Q: The target is a bacterial SgcJ/EcaC family oxidoreductase, with this sequence: MAVEKLYDDAWNQGDAGMLSSFFTPDAVIINPHGEVVEGRDEFKDLMGSLFLSRFKGSIHESKILRIHFLQGGVAVVDGEATVTEMSEQGDRSVTVVRFTDVMVKDSGRWLISDTRAYVFAPNQQS

The binder is a nanobody, which starts as: QVQLQESGGGLVQAGGSLRLSCAASGSTRLIFIMGWYRQAPGKEREFVAGITRRGITNYADSVKGRFTISRDNAKNTVYLQMNSLKPEDTAVYYCAVSLDFFGTTPSRSEESWNYWGQGTQVTVSS

Predicted structure:
Amino acid sequence: MAVEKLYDDAWNQGDAGMLSSFFTPDAVIINPHGEVVEGRDEFKDLMGSLFLSRFKGSIHESKILRIHFLQGGVAVVDGEATVTEMSEQGDRSVTVVRFTDVMVKDSGRWLISDTRAYVFAPNQQS
Amino acid sequence: QVQLQESGGGLVQAGGSLRLSCAASGSTRLIFIMGWYRQAPGKEREFVAGITRRGITNYADSVKGRFTISRDNAKNTVYLQMNSLKPEDTAVYYCAVSLDFFGTTPSRSEESWNYWGQGTQVTVSS
């Protein structure tokens, strides 16, 4: 699957239209804190705003860890995303998040129907 | 588009209290973080307080313990209860909202805030 590379390219170009096109129209996206974005159009609006603010100039890199094909043109994909941000002062920030995508094949194309982003529980520091 | 309308400003004596309100209208589904900034004459605009949809708050040190931020998610409205007011609190107070779906705490950086109100004057006399 090359969708993760194309997704990274779209993010790194700040192209919310292209980025959102990898999702089904009724996709559901849940972040690690339980906030929910519903639908391709809402995600496009969200990312368009973020590419002009917090994520301006950010770099997204995804790594696929596992693909589990189910019957009926469905796949479950586990991965890890790394987002690198640069402040105006030149400070570098790196965020790593895990994700699981449910993907559906539609007219020969794999689209994300659901994405769940998460982090593992923090370790106790002593 | 999001429109923000502040209210509740005015003239108050030192030691007094005021409650600011800001109602958001328009495309409010993606408003994840709401907050307040202020600008005194001849000074740069500064962060006062912010609150996430889930109730996580951040306060400027100069107002901590005196000001309380709260929000009503159903009404898309943020409040700032200002107690023990000082002449130094005199400023135009601006409501702001952020579409930062990924933010865990309200940012102090102006660049993270996507929409701003017109401001309401608070004047604290000695």

Where do they meet?

A: The site spans a helical stretch of the target from E42 to L52, strands that include N31 and E35, and loops bearing H33, R54, F55 and E88. The nanobody reaches it with all three of its CDR loops. Numbering is sequential along each chain, with no antibody scheme. Structures and effects on binding are all inferred by computation, not observed. Each variant is compared with the baseline, the best design so far.

Q: What comes of binder L to M at position 30, in CDR1, with F to Y at position 102, in CDR3?

A: The modelled interface deteriorates. M30 lies against target E42 and L46, as leucine does. Y102 keeps phenylalanine's contacts with target L50 and F55 but loses M47. A hydroxyl may suit that hydrophobic patch poorly, though either substitution could be responsible.

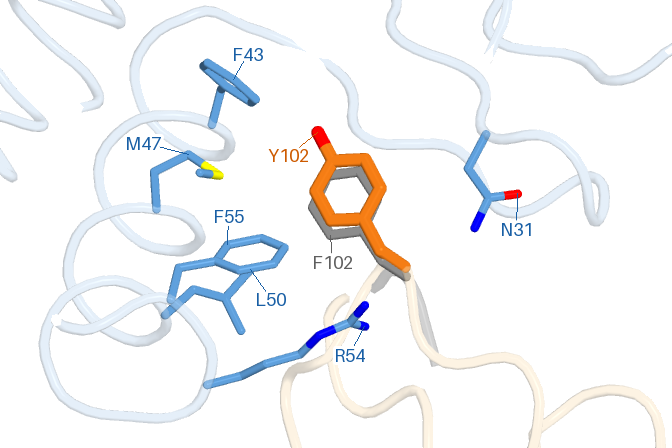
F to Y at binder position 102, with the old side chain gray, the new one orange and target residues, including M47, L50 and F55, blue. Throughout, dashed lines are the polar contacts of just the one model drawn; the text follows the consensus of the predictions, so the two can differ.

Q: And R to E at binder position 54, in CDR2?

A: This is expected to be a much weaker binder. The arginine rests against target H33 and hydrogen-bonds to its backbone, whereas the glutamate variant cannot be placed reliably. Glutamate cannot donate that bond, and it probably brings negative charge close to target E35.

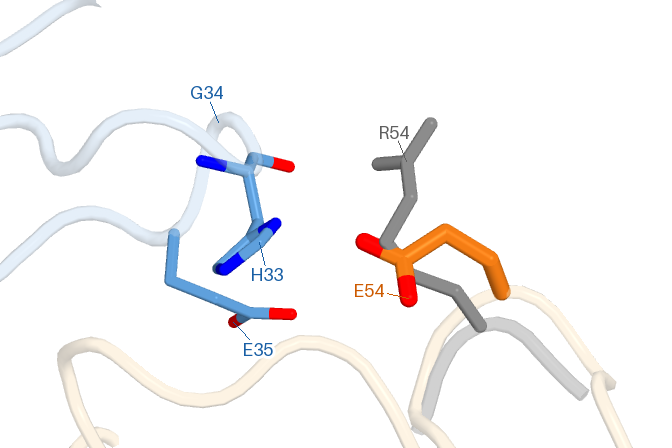
R to E at binder position 54, with target H33, G34 and E35.

Q: What about L to I at position 30 with R to G at position 54?

A: The modelled interface deteriorates sharply, and no dependable binding arrangement emerges. Glycine removes the side chain that meets target H33, while isoleucine changes the shape offered to target E42 and L46. The previous variant makes the missing arginine a plausible cause, but isoleucine is not tested alone.

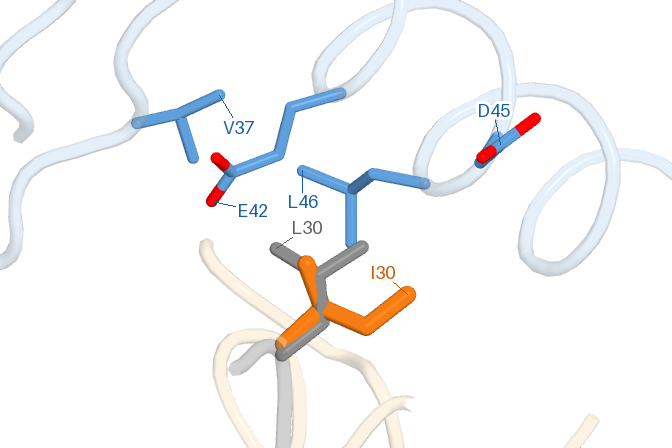
L to I at binder position 30, with target E42, D45 and L46.

Q: Suppose L to K at position 30 comes with D to N at position 100, in CDR3?

A: A much weaker binder is expected, with its position on the target uncertain. Lysine puts a charge where leucine meets target L46, and asparagine removes the charge behind aspartate's salt bridge to target R54. Either could be costly.

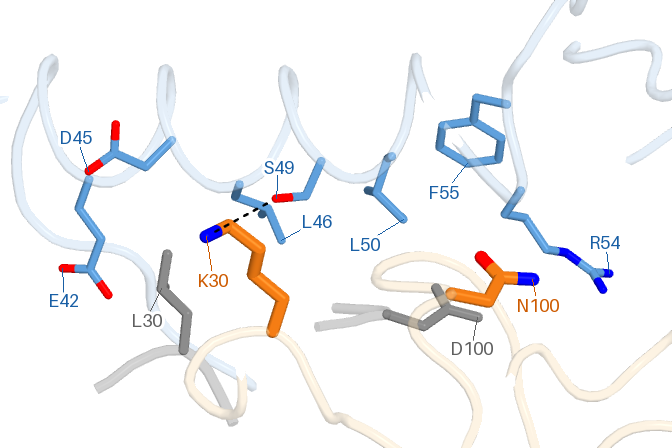
L to K at binder position 30 and D to N at 100, with target E42, L46 and R54.

Q: How does D to L at position 100 fare alongside F to A at position 101?

A: The modelled interface deteriorates greatly, leaving no trustworthy placement. Leucine cannot form the salt bridge to target R54. Alanine drops the ring that nestles among target I29, N31, E35, V36, V37 and L46. Both losses look serious, but they cannot be separated here.

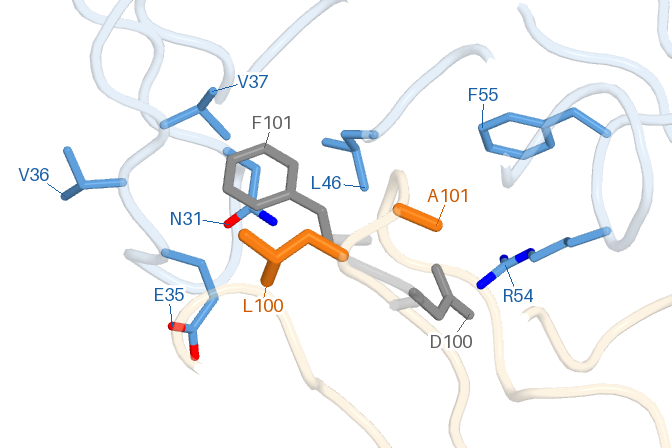
D to L at binder position 100 and F to A at 101, with target N31, V37, L46 and R54.

Q: What does F to Y at position 32, in CDR1, do?

A: It gives what is expected to be a weaker binder. Either ring lies against target E35, but with tyrosine, binder R54 no longer rests on target H33. The added hydroxyl may disturb the neighboring loop while gaining no bond to the target.

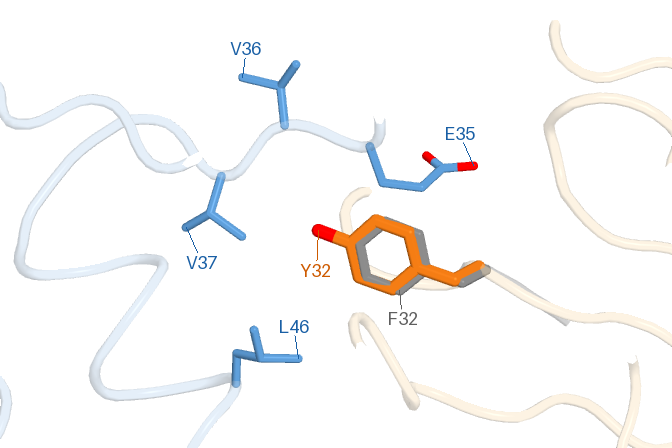
F to Y at binder position 32, with target E35, V36 and V37.

Q: And F to G at position 32?

A: Here the modelled interface deteriorates severely, and the complex cannot be predicted with confidence. Glycine has no side chain to lay against target E35, and its flexibility may also loosen CDR1.

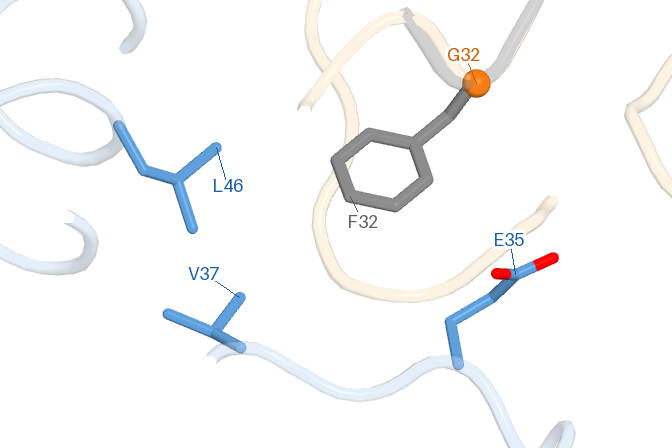
F to G at binder position 32, laid onto the earlier design's pose, with target E35, V37 and L46.

Q: What follows from L to H at position 99 and S to R at position 109, both in CDR3?

A: The modelled interface improves. Leucine only grazes target L46, S49 and L50, whereas H99 sits against S49 and hydrogen-bonds to it. Serine has no steady target contact, but R109 reaches a salt bridge with target E85 and lies against S87. Binder R54 also gains a bond to the backbone of target G34 and a salt bridge with E35, while binder R29 loses its bridge to E38. The new polar partnerships plausibly help, and both substitutions enter the baseline.

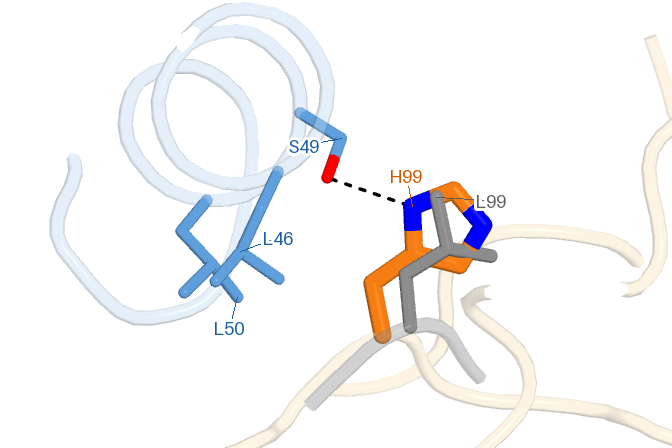
L to H at binder position 99, with target L46, S49 and L50.

Q: How about R to H at position 29, in CDR1?

A: The variant is expected to be a weaker binder. Histidine still touches target E42, but lacks arginine's salt bridge to it and the hydrogen bond to the backbone of target V36. Being shorter and mostly neutral, it probably suits this acidic spot less well.

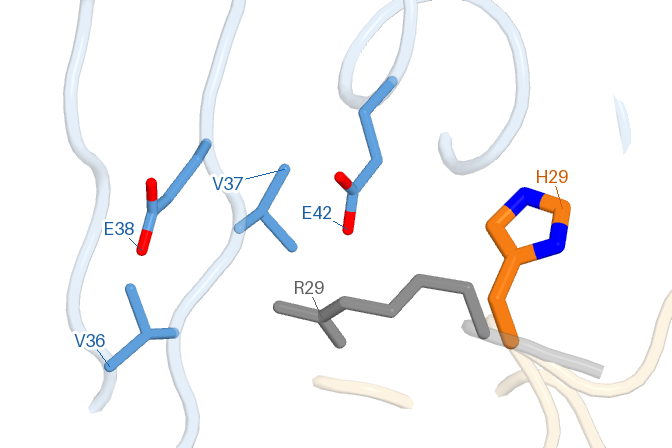
R to H at binder position 29, with target V36, E38 and E42.

Q: What happens with D to E at position 100?

A: The modelled interface deteriorates markedly, even though glutamate keeps the contact and salt bridge with target R54. The backbone of binder G103 gains a bond to target H33, but binder R54 loses its hold on target G34 and E35. The extra length may shift the loops, suggesting that charge alone is not enough here.

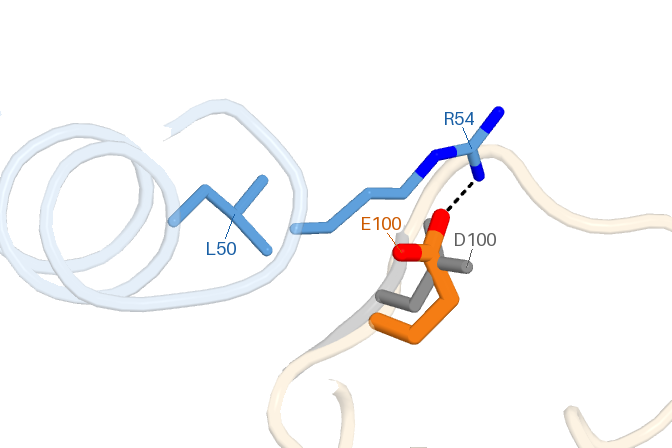
D to E at binder position 100, with target L50 and R54.

Q: What of F to N at position 32 with G to S at position 103, in CDR3?

A: This is expected to be a far weaker binder. Asparagine hardly reaches target E35, where the ring sits closely. S103 hydrogen-bonds to target R54, which glycine only brushes. Elsewhere, binder R29 regains target E38 and binder H99 meets L46, while binder L30 loses D45 and binder R54 loses G34. Removing the ring is a plausible cause, but serine may contribute despite its new bond.

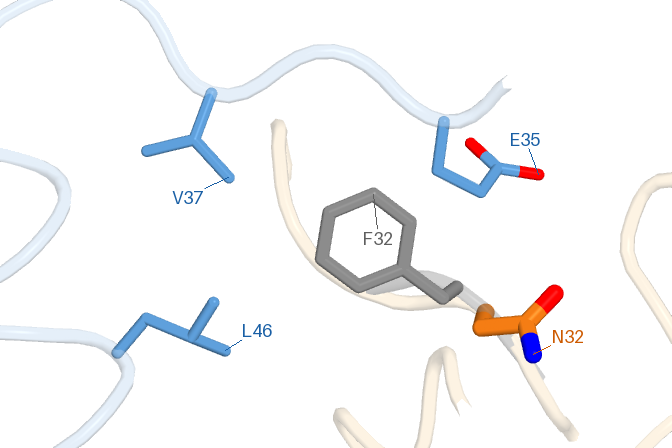
F to N at binder position 32, with target E35, V37 and L46.

Q: And T to D at position 104 with E to H at position 111, both in CDR3?

A: A stronger binder is expected. Threonine simply leans on target H33, while aspartate hydrogen-bonds to it. Histidine removes a negative charge near target E88 and settles against target S53. Binder R54 now bonds to H33 and gives up G34 and E35. The added bonds and relief of repulsion may both matter, and the pair is carried into the baseline.

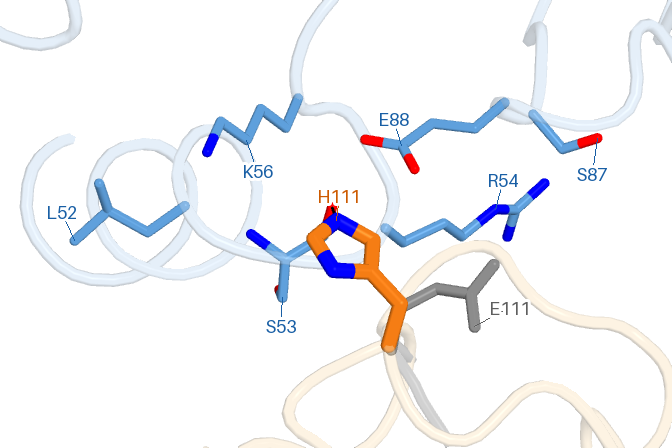
E to H at binder position 111, with target S53, K56 and E88.

Q: What is the effect of R to M at position 29 with D to W at position 100?

A: The modelled interface deteriorates drastically, with no reliable docking position. The substitutions remove the salt bridges to target E42 and R54, respectively, and tryptophan adds considerable bulk. Hydrophobic side chains seem poor partners for these charged residues, though their separate effects are unknown.

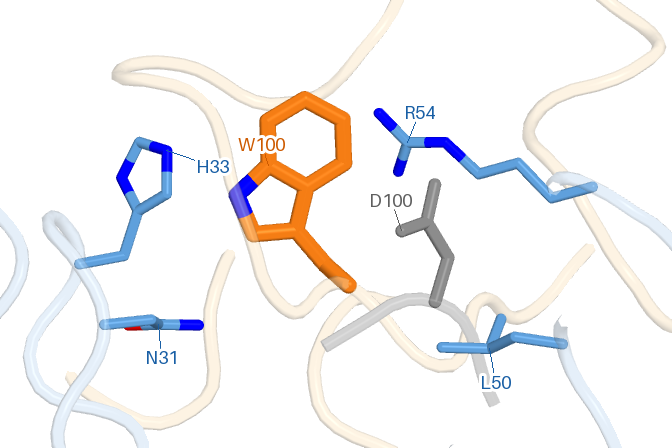
D to W at binder position 100, with target H33, L50 and R54.

Q: How does G to N at position 103 turn out?

A: It is expected to be a much weaker binder. Glycine skims target H33 and R54, and asparagine skims only R54. Meanwhile, binder R54 and D104 both lose their hydrogen bonds to target H33. Glycine may allow a close approach or a loop shape that a side chain disrupts.

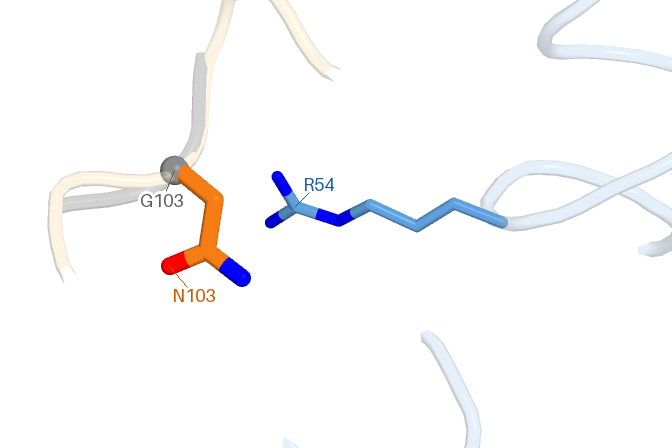
G to N at binder position 103, with target R54.

Q: What about S to N at position 112, in CDR3?

A: The modelled interface improves. Serine scarcely reaches target R54, whereas asparagine rests against it, probably because it extends farther while staying polar. N112 joins the baseline.

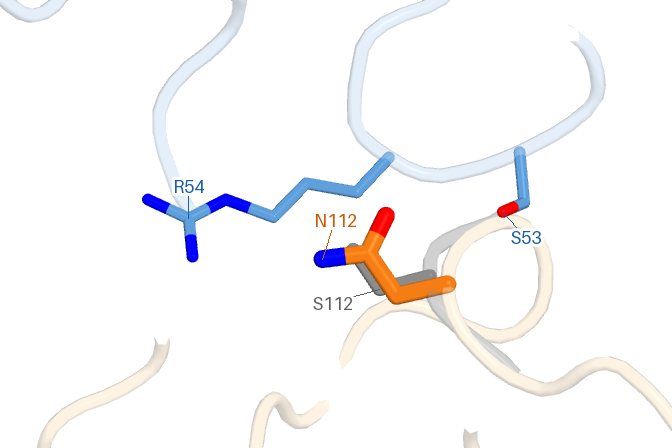
S to N at binder position 112, with target S53 and R54.

Q: And D to E at position 104?

A: The modelled interface is essentially unchanged, and the baseline keeps aspartate. Glutamate stays against target H33 but loses the hydrogen bond, which suggests that this bond is not decisive by itself.

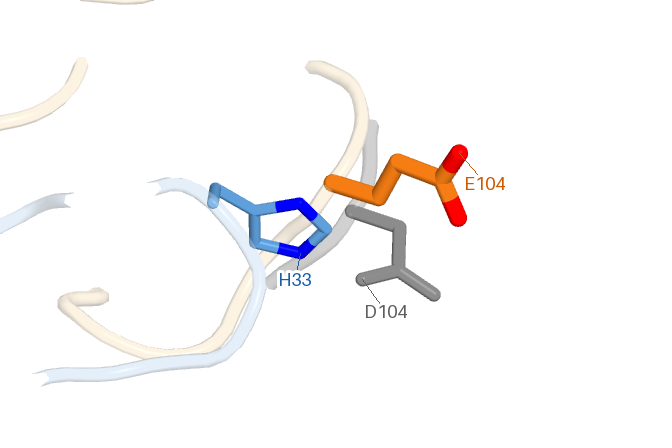
D to E at binder position 104, with target H33.

Q: What results from H to L at position 99 with H to S at position 111?

A: The expectation is a weaker binder. Restoring leucine gives up the close contact and hydrogen bond with target S49. H111 lies against target S53 and K56 and bonds to the backbone of S53, while serine makes only glancing contact with S53. Binder R29 gains contact with target E38, and binder L30 loses D45. The histidines seem useful, though this pair cannot show which matters more.

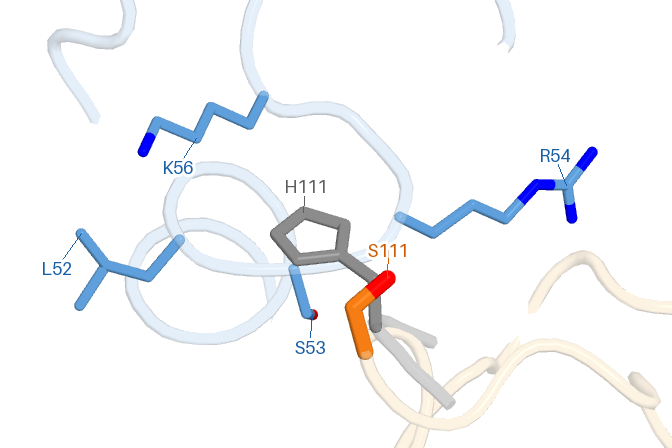
H to S at binder position 111, with target S53 and K56.

Q: Which design is best overall?

A: The one combining L to H at position 99, T to D at 104, S to R at 109, E to H at 111 and S to N at 112, all in CDR3. Its modelled interface is confidently placed and greatly improved over the start. Its sequence is: QVQLQESGGGLVQAGGSLRLSCAASGSTRLIFIMGWYRQAPGKEREFVAGITRRGITNYADSVKGRFTISRDNAKNTVYLQMNSLKPEDTAVYYCAVSHDFFGDTPSRREHNWNYWGQGTQVTVSS

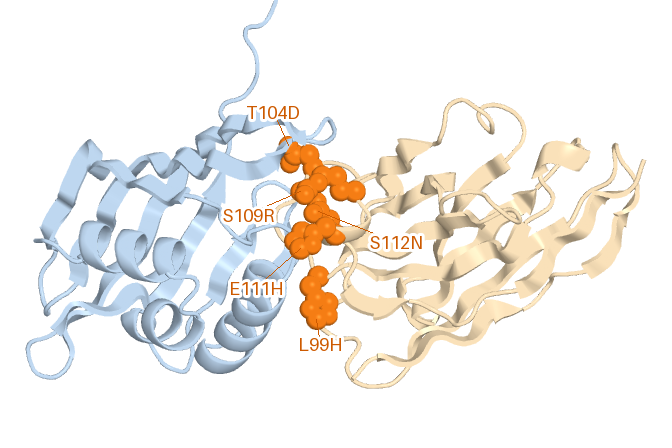
The whole final complex, with the target pale blue, the binder pale orange and side chains that differ from the start as orange spheres.

Q: What does this target want from a binder?

A: The predictions favor a hydrophobic center surrounded by well-fitted polar contacts. Binder F101 lies among the target's strands and L46, F102 meets M47, L50 and F55, and L30 meets E42, D45 and L46, though none is substituted alone. Single substitutions support phenylalanine at binder position 32 against target E35, arginine at 29 for E42, arginine at 54 for H33, short acidic aspartate at 100 for target R54, and glycine at 103.

Around these, the predictions favor side chains that reach the target: binder H99 at S49, H111 at S53 and K56, N112 at R54, and R109, which ends up against M86 and E88. Of those, only N112 is supported in isolation. Position 104 accepts either acidic residue beside target H33.

The things to avoid, by these predictions, are removing or hydroxylating the ring at binder position 32, replacing the arginines at 29 and 54, lengthening the acid at 100 and adding a side chain at 103. Neutralizing position 100 and leaving an acid near target E88 also look unfavorable, although that evidence comes from paired substitutions.